The target is the DUF2845 domain-containing protein from Geobacteraceae.

Target sequence: MRFLGAITLSFLLALPAWATENPTMICPKGIVSDGDYQVEVLAKCGEPAAKIRREEKRFEKVRDGGREKTLASTVTVDEWTFNFGPQEFLQLVVIEDGRVKRIESLGYGY

Starting binder sequence: NLNPAEEKAARKVLYKMVRKDLRRILRAIKKGKSPAFLLRLIRKLKRKAAKAPIDDEDVDKLLNSLEHNVERGEPAEFLIPKVNQMIKFLQ

The predicted pose of the binder on its target:
């Protein structure tokens, strides 16, 4: 009889985050927070070192007449990367609908 | 309730106190102190800042941000450059 008990050892490894989400980014002329307008980021931080614009599909479940439906939408996302030198983290600012959605610290800048 | 000169002087005193305590927190991070120990220091600093005769939005944002990072269990290699950047900003 070939009943080999397959023991599935699910190792939940606590992988270190490569990018660290922060509520703020420190800039020369002020502190950028989630919800700030895109123009405020420019005023506080100046021009980013890199700009990428991309489209992201979103799926949302809603109830309509007692039924659950999935809505699909497309959001324009601006990704602005700021470099503050080799002693500070490279900062990624994710902007949706002209507002800061999140801020991520990456590896050291240059 | 403060005039501009008094506010400027109070802000200078506040920034000096916050930088001093941030350097203490930085040393604790470098010594490998626990997240609970670091949170105690940060929350004590937030209480000290709240007693200042002025409110400073930037100090509040910086301290809340650092508290968030420690609560999430961020490692020392991330916290150290952040605290140094905070100290530099408050010069």
């Amino acid at each position: 009889m070939r009943f080999l008990g397959a023991i599935t050892l699910s190792f939940l490894l606590a992988l270190p985050a490569w990018a660290t989400e922060n509520p703020t980014m420190i800039c020369p002329k002020g502190i950028v927070s989630d919800g700030d307008y895109q123009v405020e980021v420019l005023a506080k931080c100046g021009e980013p070192a890199a700009k990428i614009r991309r489209e992201e599909k979103r799926f949302e479940k809603v109830r309509d007449g007692g039924r659950e439906k999935t809505l699909a939408s497309t959001v324009t996302v601006d990704e602005w990367t700021f470099n503050f030198g080799p002693q500070e983290f490279l900062q990624l600012v994710v902007i949706e609908d002209g507002r800061v959605k999140r801020i991520e610290s990456l590896g050291y800048g240059y | 309730n403060l005039n501009p000169a008094e506010e400027k002087a109070a802000r200078k005193v506040l920034y000096k106190m916050v930088r001093k305590d941030l350097r203490r927190i930085l040393r604790a991070i470098k010594k490998g102190k626990s997240p609970a120990f670091l949170l105690r220091l940060i929350r004590k600093l937030k209480r000290k800042a709240a007693k200042a005769p002025i409110d400073d939005e930037d100090v509040d944002k910086l301290l809340n941000s650092l508290e968030h990072n420690v609560e999430r269990g961020e490692p020392a290699e991330f916290l150290i450059p952040k605290v140094n950047q905070m100290i530099k900003f408050l010069q």

All structures and binding outcomes described here were predicted by computation rather than measured.

The first mutant carried K88N, in helix 4 of the binder, and its predicted affinity was about that of the starting design. The lysine had formed a salt bridge with target E88, whereas the shorter, neutral asparagine made no lasting contact. The salt bridge therefore seemed to contribute little, and the starting design remained the reference.

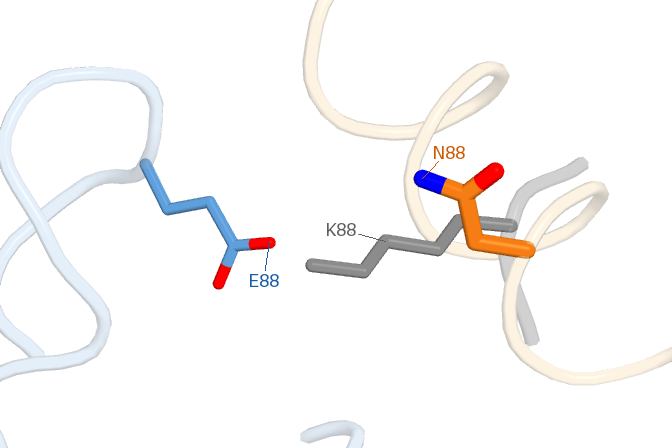
Binder mutation K88N beside target E88, with the old side chain in gray, the new one in orange and the target in blue. Dashes in these pictures mark polar contacts in a single prediction; the text follows the consensus of the predictions, so the two can differ.

With F89Q, also in helix 4, predicted affinity fell sharply. The binder's phenylalanine had rested against target I26, G30 and I31, and the mutant could not be placed on the target with confidence. A polar amide was probably a poor substitute for an aromatic ring on this nonpolar patch. The phenylalanine was kept.

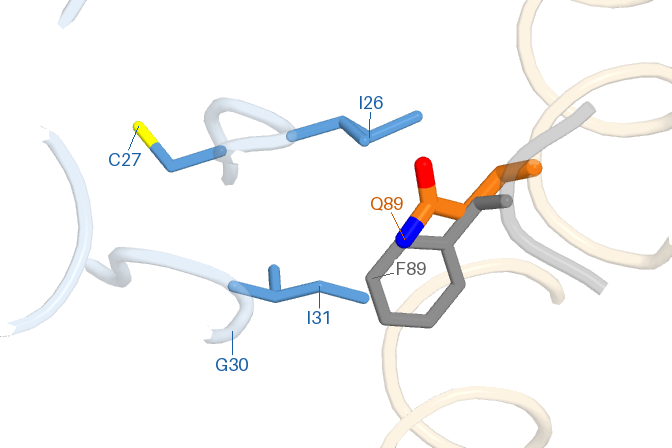
Binder mutation F89Q with target I26, C27, G30 and I31.

D58F, in helix 3, caused a large fall in predicted affinity and was discarded. The aspartate had lain against target I31, but with phenylalanine no reliable binding mode emerged. Although a hydrophobic ring might seem a natural partner for isoleucine, it may have been too bulky here, or the negative charge may have mattered.

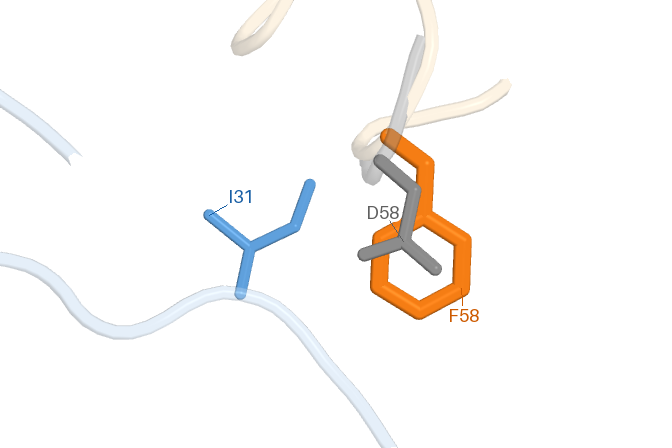
Binder mutation D58F next to target I31.

Predicted affinity rose with N69H, farther along helix 3. The asparagine had made a hydrogen bond to target N22; the histidine packed against that residue instead, and binder M86 gained contact with target I26. The imidazole ring plausibly offered a broader surface while remaining polar enough for its neighbor. This mutant became the reference.

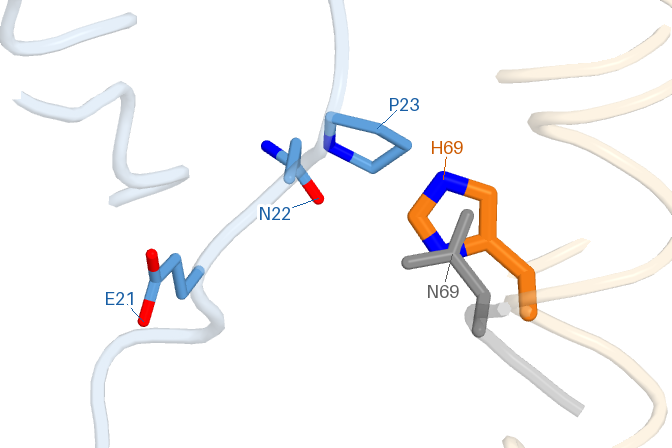
Binder mutation N69H with target E21, N22 and P23.

On this background, the helix 3 mutation L62E lowered predicted affinity greatly. The leucine had sat against target I26 and I31, and the glutamate mutant gave no dependable model of the complex. Burying a charge against isoleucines is costly, which likely explained the loss. Leucine stayed.

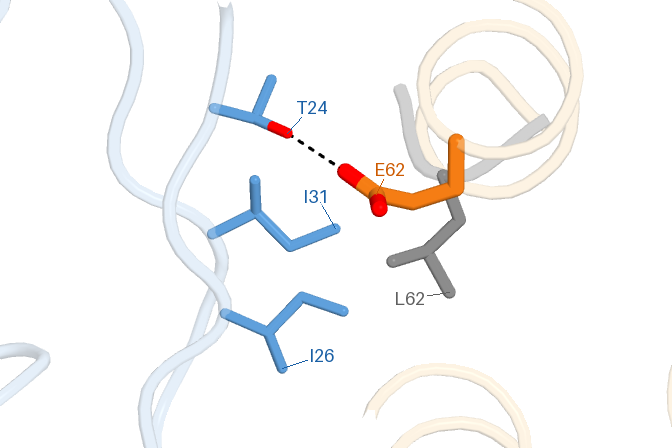
Binder mutation L62E with target T24, I26 and I31.

K82V, in helix 4, raised predicted affinity. The lysine had only grazed target N22, F89 and S105, and the valine merely brushed target F89. Nearby, however, binder F78 gained packing against target T20 and S105, while binder Q85 lost a hydrogen bond to the backbone of target I26. Removing a long, charged side chain may have let F78 settle more closely on the target. The new reference carried both N69H and K82V.

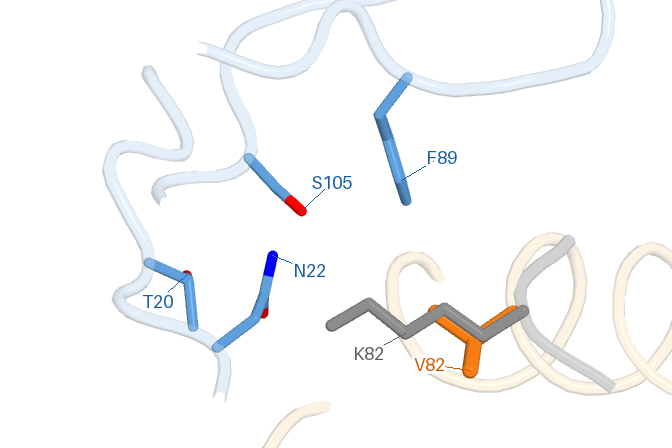
Binder mutation K82V with target T20, N22, F89 and S105.

The mutation E77D, in helix 4, left predicted affinity essentially unchanged and was not adopted. Glutamate and aspartate alike had only marginal contact with target F89 and Y108, so shortening the side chain while keeping its charge apparently disturbed little.

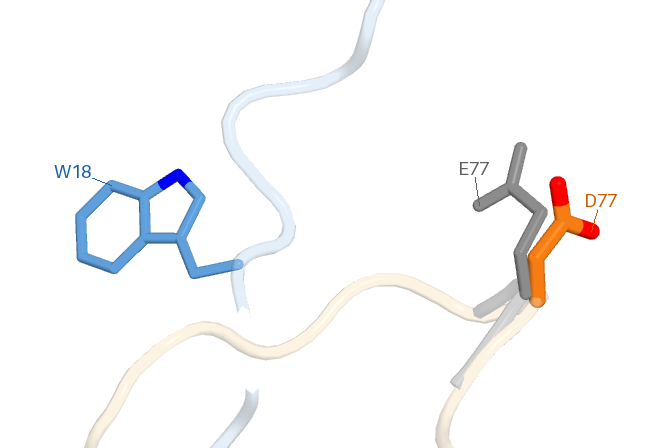
Binder mutation E77D, shown with target W18.

Predicted affinity dropped steeply when P81F was introduced into helix 4. The proline had fitted against the aromatic rings of target F89 and Y108, and the mutant's position on the target was uncertain. Proline's compact ring stacks well on aromatic faces, and there was probably no room for a much larger group. The reference kept P81.

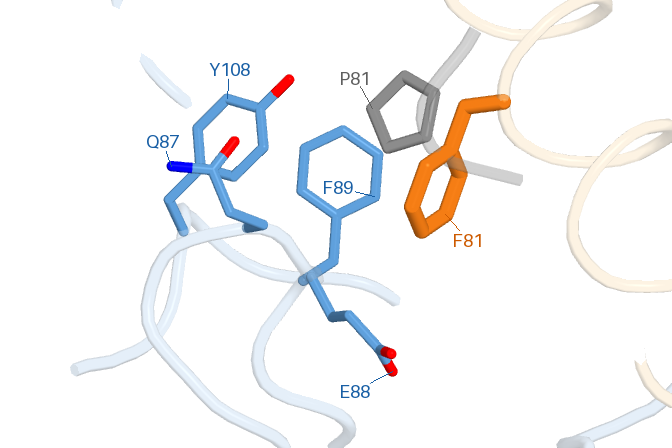
Binder mutation P81F with target Q87, E88, F89 and Y108.

E74R reversed a charge in the loop between helices 3 and 4, and predicted affinity rose. The glutamate had scarcely reached target T20. The arginine packed against T20, donated a hydrogen bond to the backbone of target E21 and formed a salt bridge with its side chain. Binder H68 also gained a hydrogen bond to E21. A long, positive side chain appeared to complement this acidic stretch of target loop, and E74R joined N69H and K82V in the reference.

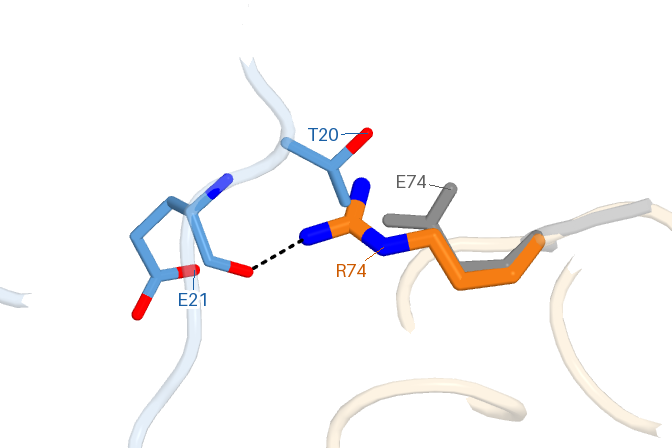
Binder mutation E74R beside target T20 and E21.

The L62W mutant showed a large fall in predicted affinity and was set aside. Where leucine had contacted target I26 and I31 from helix 3, tryptophan yielded no trustworthy arrangement of the two proteins. Taken with L62E, this suggested that the site was selective for size as well as nonpolar character.

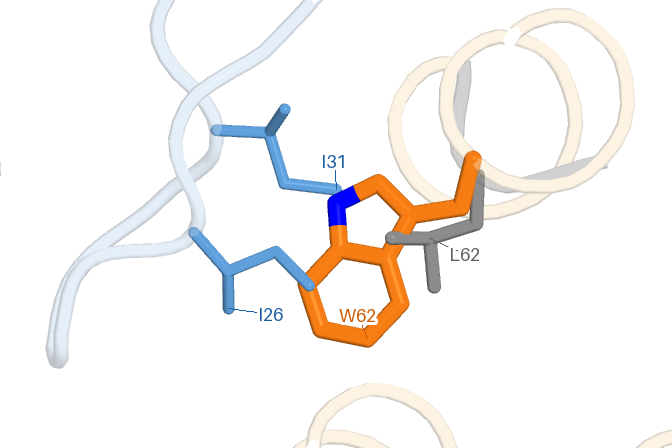
Binder mutation L62W, overlaid on the earlier design's pose, with target I26 and I31.

With H68F, in helix 3, predicted affinity held about level. The histidine had hydrogen-bonded to target E21 and leaned on target P23. Phenylalanine packed against both but could not form the hydrogen bond, and binder R74 lost its salt bridge to E21. Added packing may have offset the lost polar interactions. The reference retained H68.

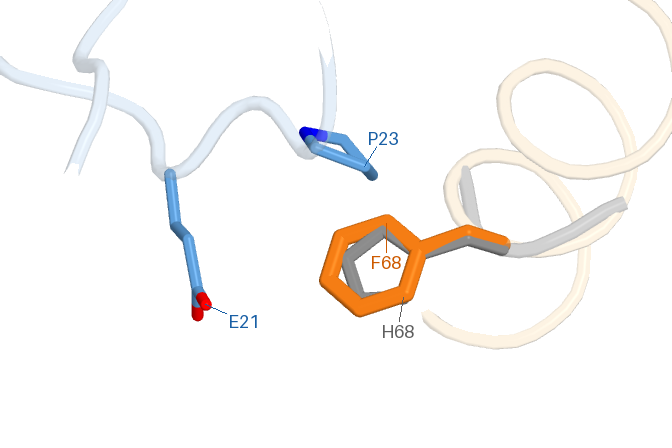
Binder mutation H68F with target E21 and P23.

Q85L, in helix 4, made little difference to predicted affinity and was not carried forward. Leucine preserved the glutamine's packing against target I26 and E88, without the hydrogen bond to E88. Also lost were the contacts of binder P81 with target Y108 and binder M86 with target I26, and the salt bridge from binder K88 to target E88. As with K88N, polar bonds to this glutamate seemed dispensable.

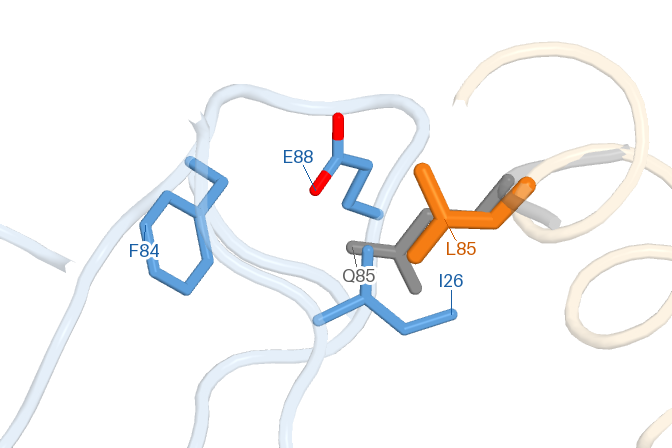
Binder mutation Q85L with target I26, F84 and E88.

At the next position in helix 4, M86F lowered predicted affinity, so methionine was retained. Both side chains touched target I26, and the contacts alone did not explain the fall. Flexible methionine may have adapted to the space better than a rigid ring.

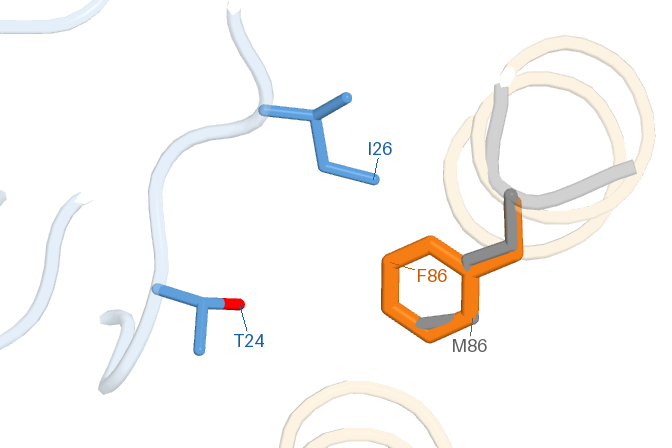
Binder mutation M86F with target T24 and I26.

The loop mutation R74M sent predicted affinity far below that of the reference. Methionine kept no stable hold on the target, giving up the arginine's packing on target T20 and its bonds to target E21. Binder H68 and H69 lost the hydrogen bonds they made in the reference to target E21 and N22, respectively, and binder F78 parted from T20. The arginine's charged tip thus appeared to support a wider network, and R74 was kept.

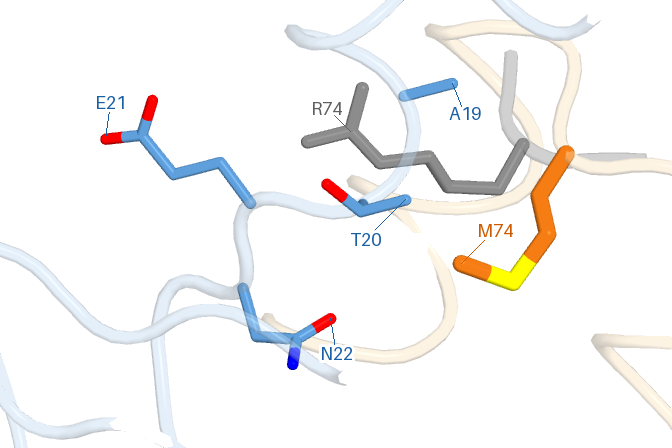
Binder mutation R74M with target A19, T20, E21 and N22.

Predicted affinity fell with L62P, which was rejected. Like leucine, proline contacted target I26 and I31, but binder D58 lost its contact with I31, and binder K61 no longer lay near the like charge of target K44. Proline lacks a backbone amide hydrogen and may have distorted helix 3, outweighing any relief from repulsion. Being small and nonpolar perhaps made it less damaging than glutamate or tryptophan.

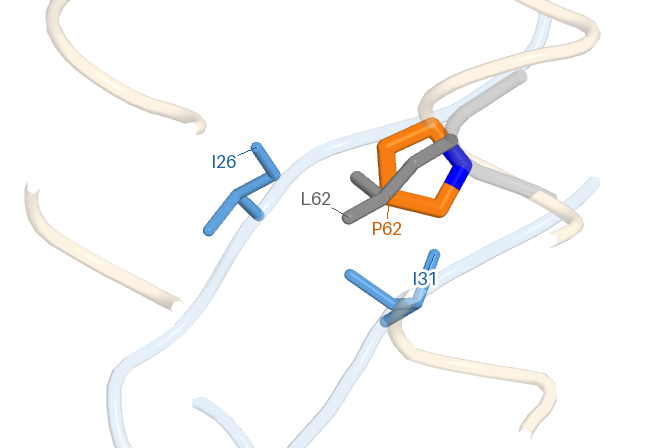
Binder mutation L62P with target I26 and I31.

S65A, in helix 3, neither raised nor lowered predicted affinity appreciably. The serine's hydrogen bond to target T24 gave way to contact between alanine and target P23. The hydroxyl appeared replaceable, but the exchange brought no advantage and the reference stood.

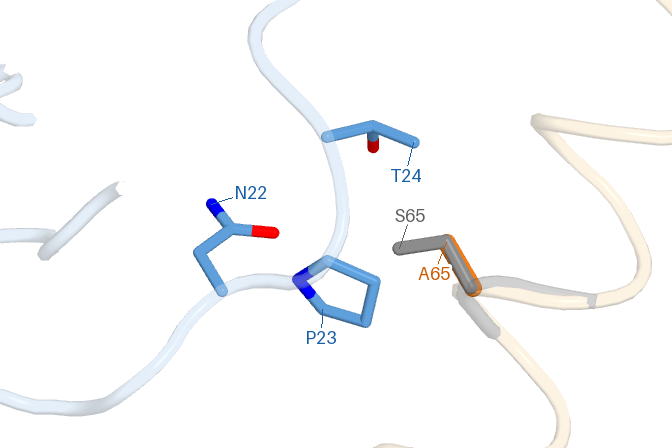
Binder mutation S65A with target N22, P23 and T24.

F78N, in helix 4, produced a steep fall in predicted affinity. The phenylalanine had spanned target T20, F89 and S105, whereas asparagine reached only target F89. Binder R74 gained a hydrogen bond to target N22 but lost its salt bridge to target E21, and binder H68 and H69 lost their hydrogen bonds to E21 and N22. The ring probably both covered target surface and steadied the neighboring polar contacts. F78 remained in place.

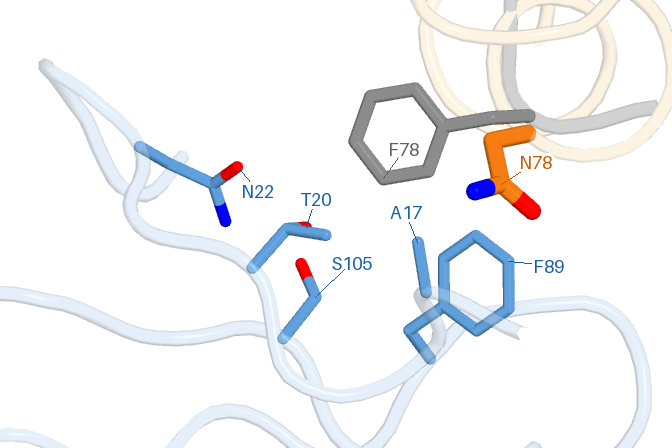
Binder mutation F78N with target A17, T20, N22, F89 and S105.

For Q85W, in helix 4, predicted affinity fell heavily, and the mutation was dropped. Tryptophan kept the packing against target I26 and E88, added target F84, and made a hydrogen bond to the I26 backbone in place of the one to E88. These contacts did not account for the result. Since leucine had been tolerated, the bulk of the indole was a possible cause.

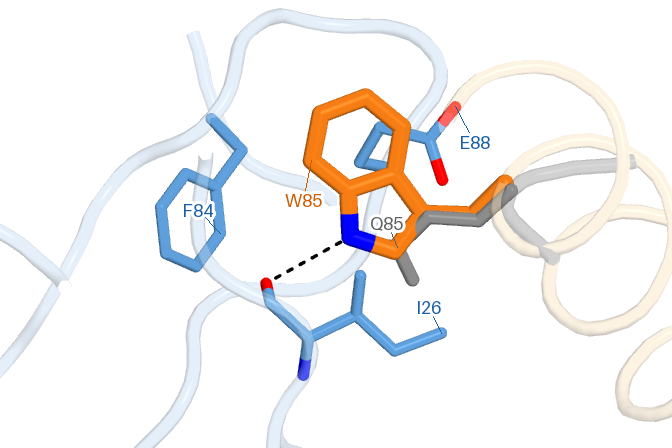
Binder mutation Q85W with target I26, F84 and E88.

The helix 3 mutant S65M had much the same predicted affinity as the reference. Methionine exchanged the serine's hydrogen bond to target T24 for packing against target P23, T24 and I26. Meanwhile, binder R74 lost its hydrogen bond to the backbone of target E21, and binder M86 lost contact with I26. The gains and losses may have cancelled, and serine was kept.

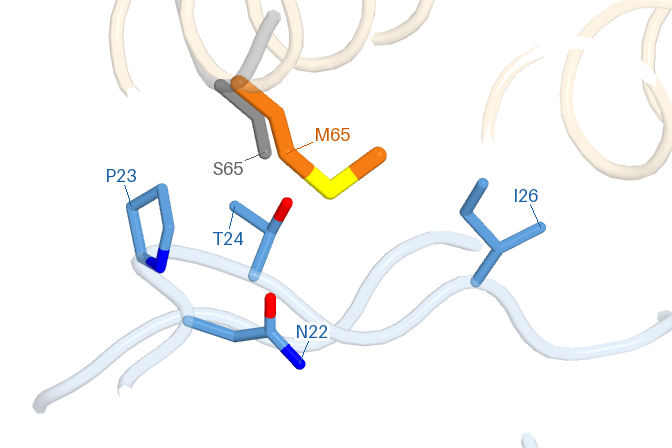
Binder mutation S65M with target N22, P23, T24 and I26.

The best design overall combined N69H, E74R and K82V. Its predicted affinity was far above that of the starting design, and its interface was modelled with confidence.

Final binder sequence: NLNPAEEKAARKVLYKMVRKDLRRILRAIKKGKSPAFLLRLIRKLKRKAAKAPIDDEDVDKLLNSLEHHVERGRPAEFLIPVVNQMIKFLQ

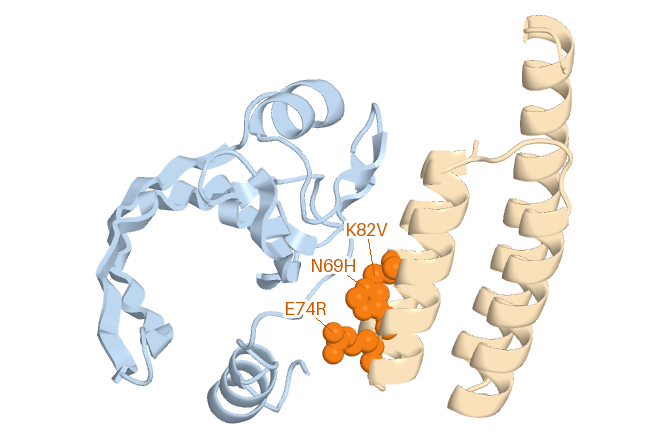
The whole final complex, with the target in pale blue, the binder in pale orange and the side chains that differ from the start as orange spheres.

The predictions favored a binder that covered the target's nonpolar surfaces with side chains of closely matched size. Against target I26 and I31, this meant leucine at binder position 62 and phenylalanine at 89, supported by aspartate at 58 and flexible methionine at 86. Around target F89, it meant an aromatic ring at binder position 78, compact proline at 81, and valine in preference to lysine at 82. The target loop from T20 to N22 was best served by polar partners: arginine at binder position 74, to pair with target E21, and histidine at 69, against target N22.

Binder positions 65, 68, 77 and 88 tolerated the mutations tried, and position 85 accepted leucine as well as glutamine. The predictions disfavored introducing large aromatic residues at 58, 62, 81, 85 or 86, placing polar or charged residues at 62, 78 or 89, putting proline into the helix at 62, and giving up the arginine at 74.